The target was a bacterial DUF2442 domain-containing protein.

Target sequence: MKPHHHVSDLKFENDFLIVTIDGETKRYALKEISPILLNAPTAARNIFDISPSGYGIHWPVLDEDISIDGLLGIRHAPHRKKESALSNRLAQ

Starting nanobody, numbered sequentially along the chain: QVQLVETGGGLVQPGGSLRLSCTASGFTFSLAIMTWYRQAPGKQRELVAVIVIRDGTTNYTDSVRGRFTISRDNTKNMVYLQMNSLKPEDTAVYYCNVVRNKSWGQGTQVTVSS

Backbone model:
């Protein structure tokens, strides 16, 4: 069963999203995770709702969603390791 | 249907102040996220300020932070934009809106000129 994530301390620095997920601070380039957030004004970026269940983040002004499992690269497969970045490129 | 009426614009000298008002109807105001945008001639409409009506959380674009204040009056279903230390680059038509509404009111003209 997939656990809830604990998400806190979300902020933006330059073109990076900074967020604490399950006690670890993560840093994501907006270019890689959301062109919408990358190109958004600061006022729109800074209004967001973290799902109470910990599954995602919603930006109501932008109508943009980011999955926490997507940020972490988590897949739900009984016998699989997480996919590598190379495997993702080849699959496309 | 959503209705938005902007008032309070005018001509003001640099360094001056104006207070814009937005009367809103056609949606549950207490659950809304309200915005102010502005559009200068020949430019794209840009977000200026946002307020979450339920808890009063606000945010601003960098060019107005510290000079503009968005606020609300839940009893009158109104949103305000207090604009201080106005600059010529603040000259624009100002529009309020509610998040997810795609239609715009007529706006109110703000002109900052010596």
């Amino acid at each position: 069963m997939k656990p809830h994530h604990h998400v806190s301390d979300l902020k933006f620095e330059n073109d990076f999203l900074i967020v604490t997920i399950d006690g670890e601070t993560k840093r994501y380039a907006l270019k890689e995770i959301s062109p919408i957030l990358l190109n958004a004004p600061t006022a729109a970026r800074n209004i967001f709702d973290i799902s109470p269940s910990g599954y995602g983040i919603h930006w109501p002004v932008l109508d943009e969603d980011i999955s926490i499992d997507g940020l972490l690269g988590i897949r739900h497969a009984p016998h699989r390791k997480k996919e590598s970045a190379l495997s993702n490129r080849l699959a496309q | 249907q959503v209705q938005l009426v902007e008032t309070g614009g005018g001509l003001v000298q640099p360094g001056g102040s104006l207070r814009l008002s937005c009367t809103a109807s056609g949606f549950t105001f207490s659950l809304a996220i309200m915005t102010w945008y502005r559009q200068a001639p020949g430019k794209q409409r840009e977000l200026v300020a946002v307020i979450v009506i339920r808890d009063g959380t606000t945010n601003y674009t960098d060019s107005v932070r510290g000079r503009f204040t968005i606020s609300r009056d839940n009893t009158k279903n109104m949103v305000y934009l207090q604009m201080n230390s106005l600059k010529p680059e603040d000259t624009a038509v100002y529009y309020c809106n509610v998040v997810r509404n795609k239609s715009w009111g007529q706006g109110t003209q703000v002109t900052v000129s010596s």

All structures and binding outcomes below were computed from models of the complex, and none was measured.

Step 1 introduced T57G+V99L, and versus the starting design this variant was predicted to be much the weaker binder. Binder Thr57 in CDR2 had only grazed target Ile47, while Val99 in CDR3 had packed against target Val61. The variant could not be placed reliably on the target, leaving the cause unresolved, and the starting design remained the current lead.

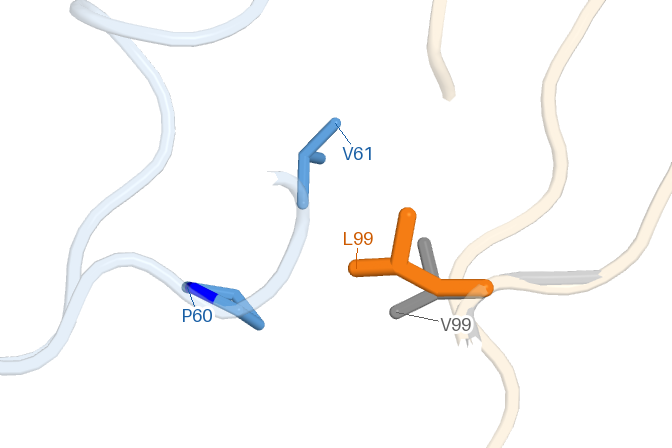
V99L overlaid on the earlier pose, with the old side chain in gray, the new one in orange and target Pro60 and Val61 in blue. Here and below, any dashes link polar atoms that lie close in one sampled model; the text goes by what most predictions agree on, which may be fewer bonds.

In step 2, as far as predicted binding went, T57R+N59T was highly beneficial. Where Thr57 had made little contact, Arg57 formed a salt bridge with target Asp49 and a hydrogen bond to the target Phe48 backbone. Thr59 kept the packing of Asn59 against target Ala43, Asn46 and Ile47, but hydrogen-bonded to the Ala43 backbone instead of Asn46. Arginine's reach and positive charge plausibly suited this loop, although neither mutation was tested alone. The variant became the current lead.

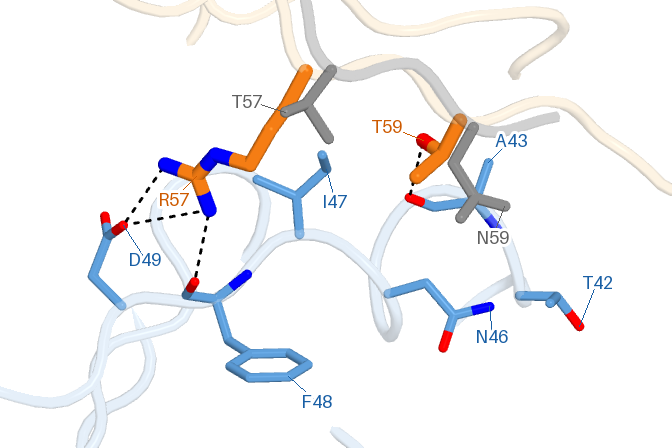
T57R+N59T beside target Ala43, Asn46, Ile47, Phe48 and Asp49.

All told, the T58F+T59I variant of step 3 was expected to bind far more weakly than the current lead. Binder Thr58 had merely brushed target Ile47, whereas Thr59 had hydrogen-bonded to the target Ala43 backbone. No dependable complex emerged. Losing the hydroxyl at 59 or adding a ring at 58 may have been responsible.

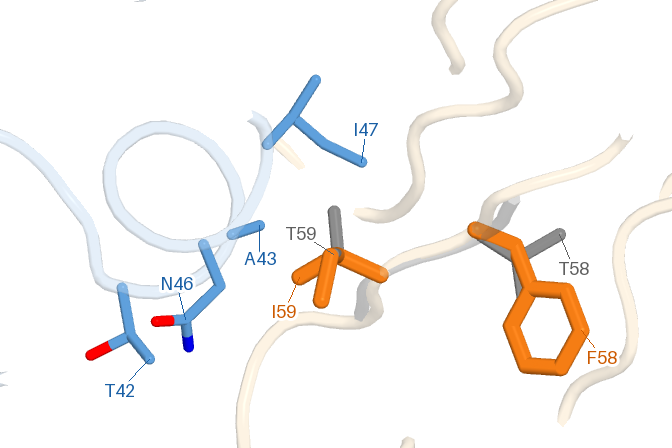
T58F+T59I overlaid on the earlier pose, near target Ala43, Asn46 and Ile47.

For I33V+R100K in step 4, the prediction was this: it bound about as well as the current lead. The smaller Val33 in CDR1 still rested against target Pro60, and Lys100 in CDR3 preserved the salt bridge to target Asp63, though without arginine's packing there. These conservative mutations were not adopted at this step.

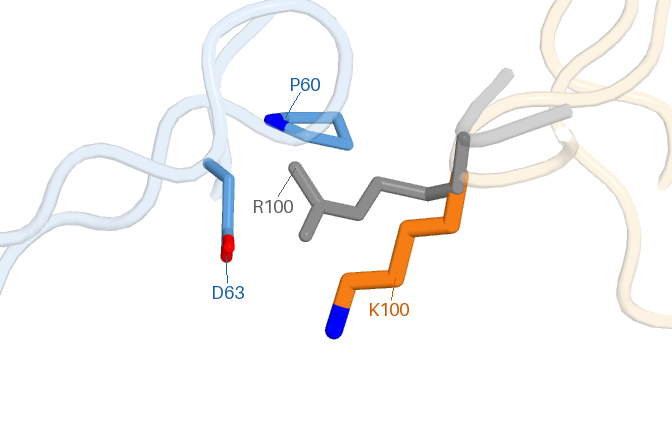
R100K beside target Pro60 and Asp63.

Step 5 tested V50Y+R57H+T58R, which versus the current lead was predicted to be by far the weaker binder. Binder Val50 had sat among target Ala43, Ile47 and Val61, where tyrosine may have been too large. Histidine, shorter and mostly uncharged, was unlikely to reproduce the Arg57 bridge to target Asp49, while binder position 58 had been peripheral. Without a trustworthy pose, these explanations remained inferences.

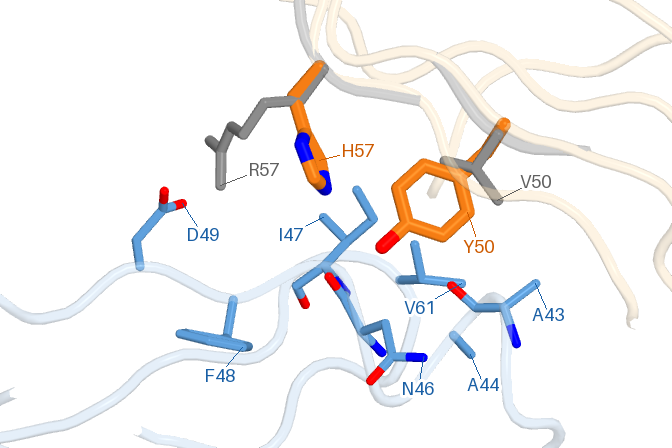
V50Y+R57H overlaid on the earlier pose, near target Ala43, Ile47, Asp49 and Val61.

For modelled binding, V50I+R57Q+R100E in step 6 was strongly detrimental. Ile50 retained valine's partners, but Gln57 only packed against target Ile47, giving up both polar interactions. Glu100 left target Asp63 for Leu90, consistent with repulsion between like charges. The binder shifted, and its Thr59 lost both the hydrogen bond to target Ala43 and the packing against Asn46.

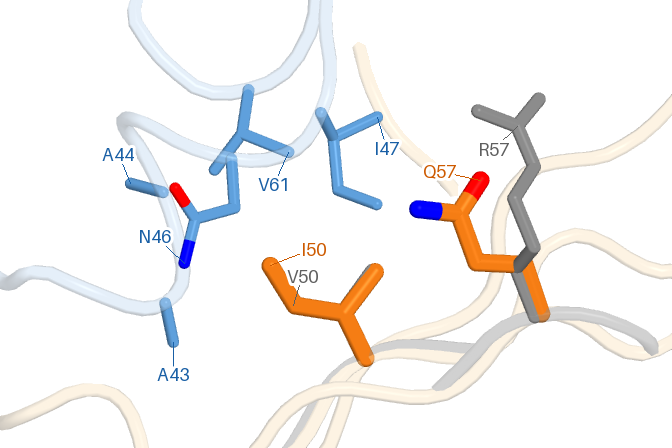
V50I+R57Q near target Ala43, Ile47 and Val61, with the old binder overlaid on the new pose.

Overall, the V52I+R57K+R100F variant of step 7 was computed to bind far more weakly. In the current lead, Val52 had touched target Ile47, and the two arginines had paired with target Asp49 and Asp63. The variant's placement was uncertain. Phenylalanine could not form a salt bridge, and lysine kept the charge but lacked arginine's reach, so either mutation, or the added bulk at 52, could have mattered.

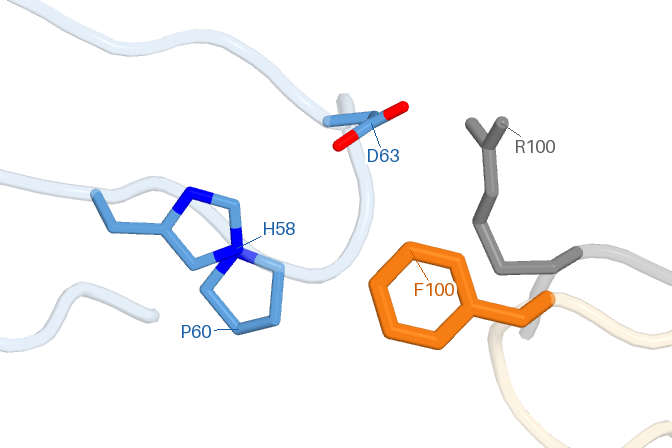
R100F beside target His58, Pro60 and Asp63.

The prediction for R57F+V99M in step 8 was as follows: it bound much worse than the current lead. Phenylalanine removed the group that had engaged target Phe48 and Asp49, and methionine put a longer, flexible chain where valine had met target Val61. No well-defined complex was obtained to show which mattered more.

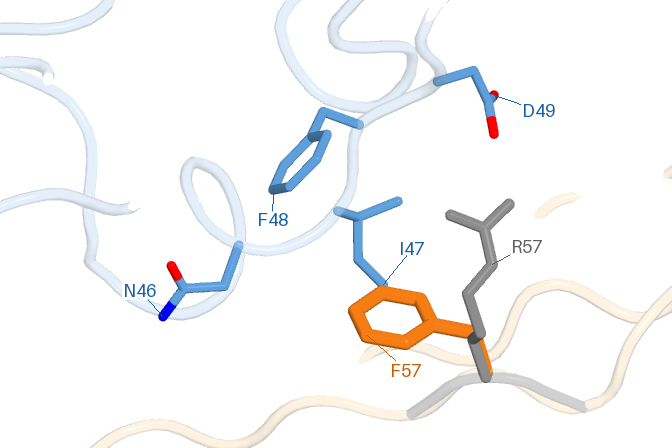
R57F overlaid on the earlier pose, near target Ile47, Phe48 and Asp49.

Versus the current lead, the V50I+R57Y+T59E variant of step 9 was expected to be a much weaker binder. It adopted a different pose, in which Tyr57 only skimmed target Ala43, and Ile50 met target Ala43 and Ala44 but no longer Ile47 or Val61. Glu59 lay against target Pro41, Thr42 and Ala43, hydrogen-bonding to the backbone of the latter two. These new contacts apparently did not compensate for those lost.

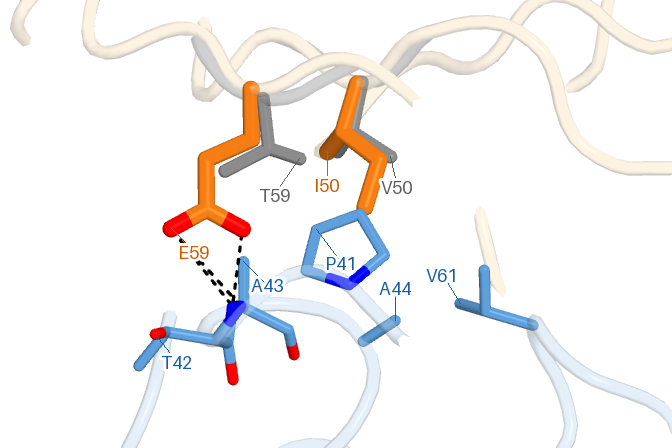
V50I+T59E near target Pro41, Thr42, Ala43 and Ala44, with the old binder overlaid on the new pose.

In step 10, as far as predicted binding went, V50I+T59Q was beneficial. Ile50 added target Ala44 to valine's contacts with Ala43, Ile47 and Val61. Gln59 still packed against target Ala43, Asn46 and Ile47, without the backbone hydrogen bond. Elsewhere, binder Leu47 lost contact with target Ala43 and Ala44, and Arg100 lost its salt bridge, so the contacts explained the gain only partly. Isoleucine may have filled the hydrophobic patch better, a benefit perhaps masked in steps 6 and 9, where Arg57 was also replaced. This variant became the current lead.

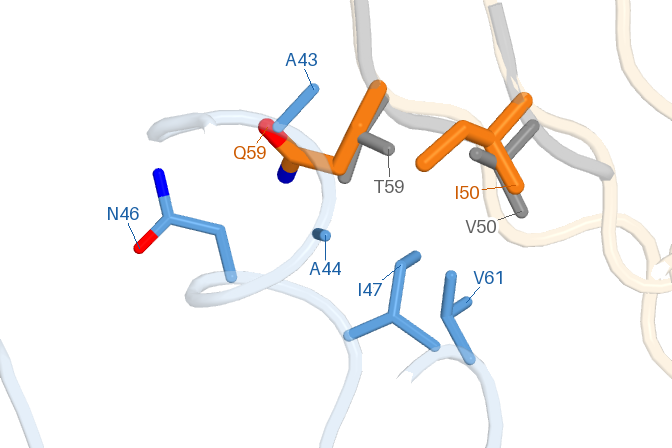
V50I+T59Q beside target Ala43, Ala44, Asn46, Ile47 and Val61.

All told, the I33V+V99P+R100K variant of step 11 was predicted to bind more strongly than the current lead. Val33 kept target Pro60 but relinquished Val61, while Pro99 covered both, where Val99 had reached only Val61. Lys100 stayed against target Asp63 and restored the salt bridge, losing arginine's hydrogen bond to the Pro60 backbone. Binder Thr35 and Leu47 gained contacts with target Val61 and Ala44, respectively. Since I33V+R100K had been neutral in step 4, the compact, rigid proline may have contributed, but that comparison involved a different background. All three mutations were carried forward.

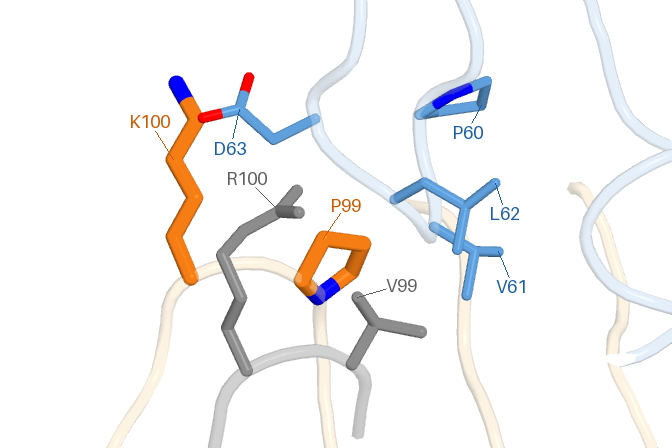
V99P+R100K beside target Pro60, Val61 and Asp63.

In terms of computed binding, I50R+R54Y+P99K in step 12 was severely detrimental. Long, charged chains replaced binder Ile50 and Pro99, which together had covered target Ala43, Ile47, Pro60 and Val61. Binder Arg54 had hardly reached target Asp49. The model gave no reliable pose, but burying charge against this nonpolar surface was a plausible cost.

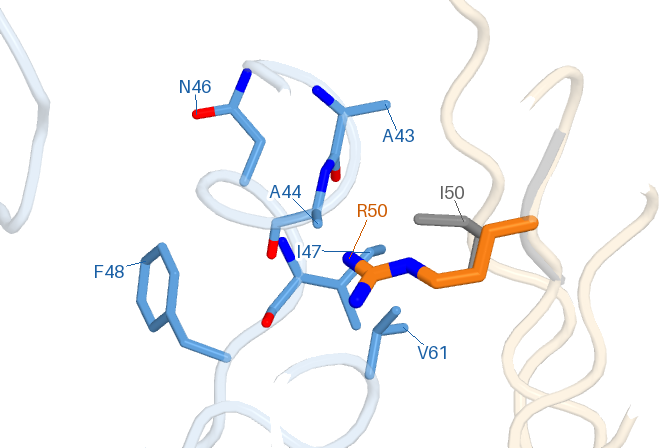
I50R overlaid on the earlier pose, near target Ala43, Ile47 and Val61.

Taken as a whole, the R57W+K100H variant of step 13 was expected to bind far more weakly than the current lead. Both binder residues that had paired with target Asp49 and Asp63 became aromatic and largely uncharged. This presumably removed both salt bridges, although the new complex was too uncertain to inspect.

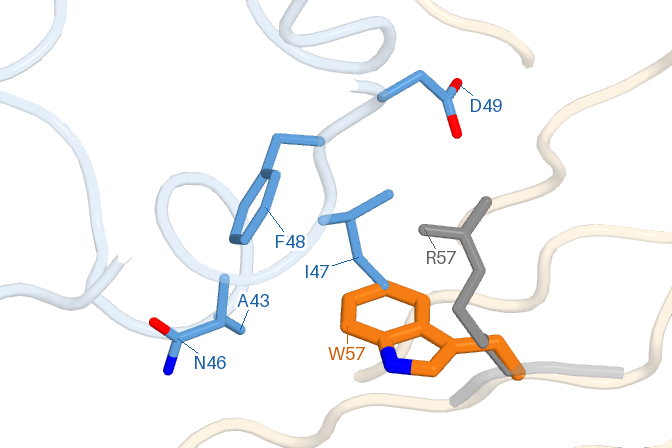
R57W overlaid on the earlier pose, near target Ile47, Phe48 and Asp49.

For V33S+I50H in step 14, the modelled result was this: it bound much worse. Binder Val33 had leaned on target Pro60, and Ile50 on target Ala43, Ile47 and Val61. No convincing arrangement was found for the variant. Both replacements were more polar and probably matched those hydrophobic partners poorly.

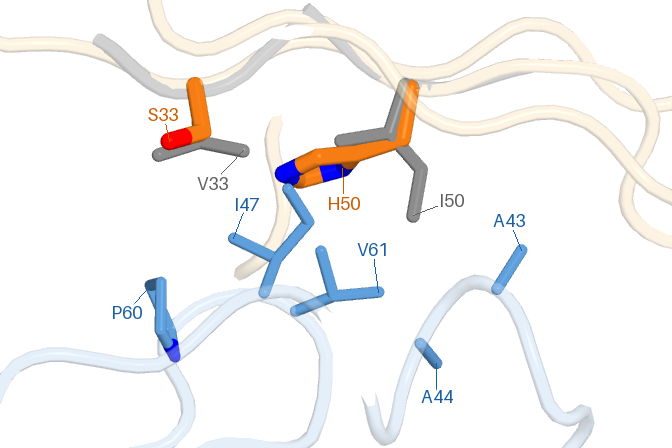
V33S+I50H overlaid on the earlier pose, near target Ala43, Ile47, Pro60 and Val61.

Versus the current lead, the V52Y+P99Y+K100N variant of step 15 was predicted to be far weaker. The tyrosines may have crowded target Ile47, Pro60 and Val61, where compact side chains had fitted, and neutral asparagine could not sustain the salt bridge to target Asp63. The binding geometry remained undetermined.

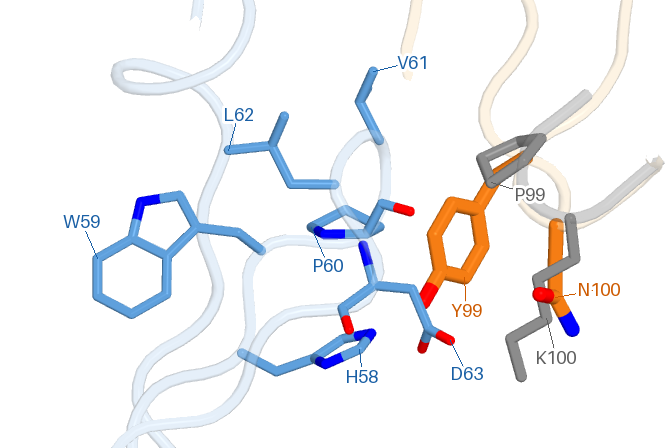
P99Y+K100N overlaid on the earlier pose, near target Pro60, Val61 and Asp63.

As far as predicted affinity went, I50V+R57V+P99V in step 16 was highly detrimental. Val50 lost target Ala43, and Val57 merely grazed target Ile47 instead of engaging Phe48 and Asp49, while Val99 kept proline's partners. Binder Leu47 exchanged target Pro41 for Ala43, and binder Thr35 and Lys100 ceased packing against target Val61 and Asp63, respectively. Earlier leads had tolerated valine at 50 and 99, which suggested, without isolating it, a substantial cost for losing Arg57.

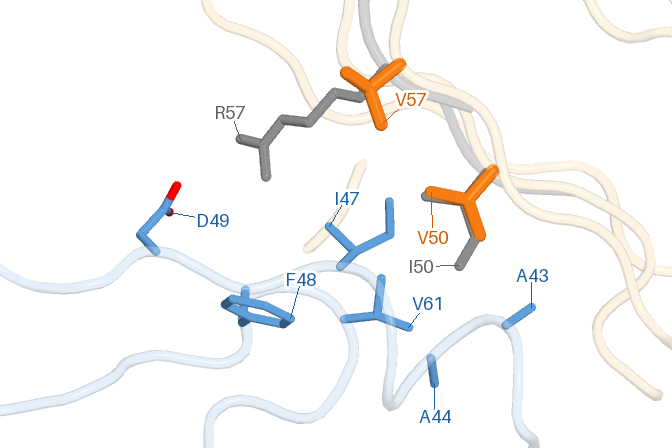
I50V+R57V beside target Ala43, Ile47, Phe48, Asp49 and Val61.

Altogether, the I50F+Q59L+K100D variant of step 17 was computed to bind much more weakly, and it yielded no credible pose. Phenylalanine may have overfilled the site of binder Ile50, and leucine removed a polar group beside target Asn46. Aspartate would also have set a negative charge against target Asp63, where lysine had been attracted.

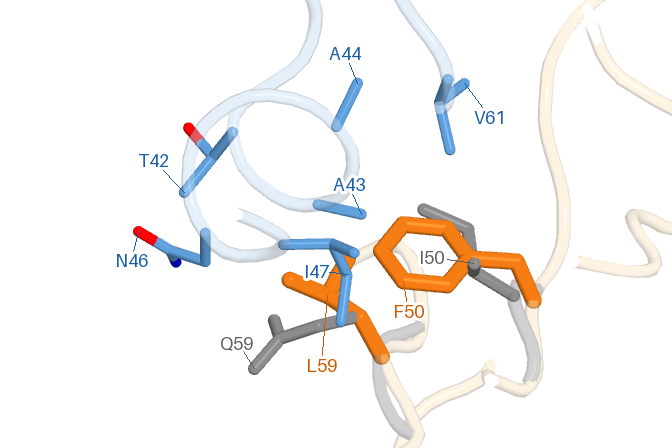
I50F+Q59L overlaid on the earlier pose, near target Ala43, Asn46, Ile47 and Val61.

The prediction for V52A+R54Y in step 18 was as follows: it bound far worse than the current lead. Ala52 scarcely reached target Ile47, against which valine had packed. Tyr54 made no consistent contact, whereas Arg54 had lightly touched target Asp49, and binder Thr35 lost target Val61. Reduced hydrophobic coverage, the loss of a positive charge near Asp49, or both could have accounted for the drop.

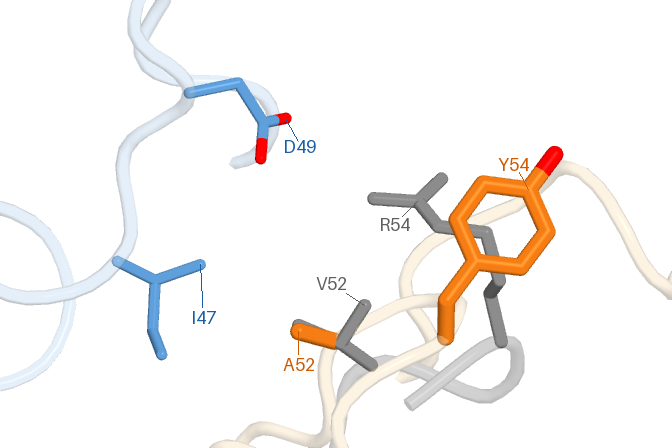
V52A+R54Y beside target Ile47 and Asp49.

The best design overall was that of step 11, which carried I33V+V50I+T57R+N59Q+V99P+R100K relative to the start. It was predicted to bind far better than the starting nanobody, and its interface was modelled with confidence.

Final sequence: QVQLVETGGGLVQPGGSLRLSCTASGFTFSLAVMTWYRQAPGKQRELVAIIVIRDGRTQYTDSVRGRFTISRDNTKNMVYLQMNSLKPEDTAVYYCNVPKNKSWGQGTQVTVSS

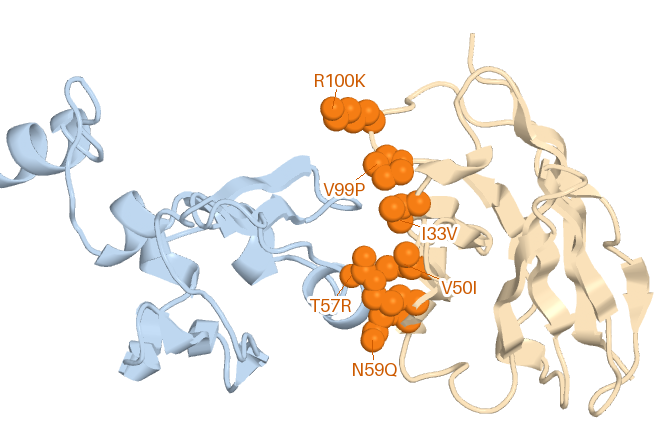
The whole final complex, with the target in pale blue, the binder in pale orange and side chains differing from the start as orange spheres.

The predictions favored a compact hydrophobic center flanked by two positive charges. At the center, binder Ile50 covered target Ala43, Ile47 and Val61, Val52 met target Ile47, and Val33, Thr35 and Pro99 together covered target Pro60 and Val61. Binder framework Leu47 lay against target Pro41 and Ala44, and binder position 59 suited a neutral polar residue, glutamine or threonine, beside target Ala43, Asn46 and Ile47. On one flank, binder Arg57 engaged target Asp49 and the Phe48 backbone, and every variant replacing it fared far worse, although each carried other mutations too. On the other, lysine or arginine at binder position 100 complemented target Asp63. With the same caveat about combined mutations, the predictions disfavored aromatic or charged residues at binder position 50, long or bulky residues at 99, departures from valine at 52, and neutral or acidic residues at 100.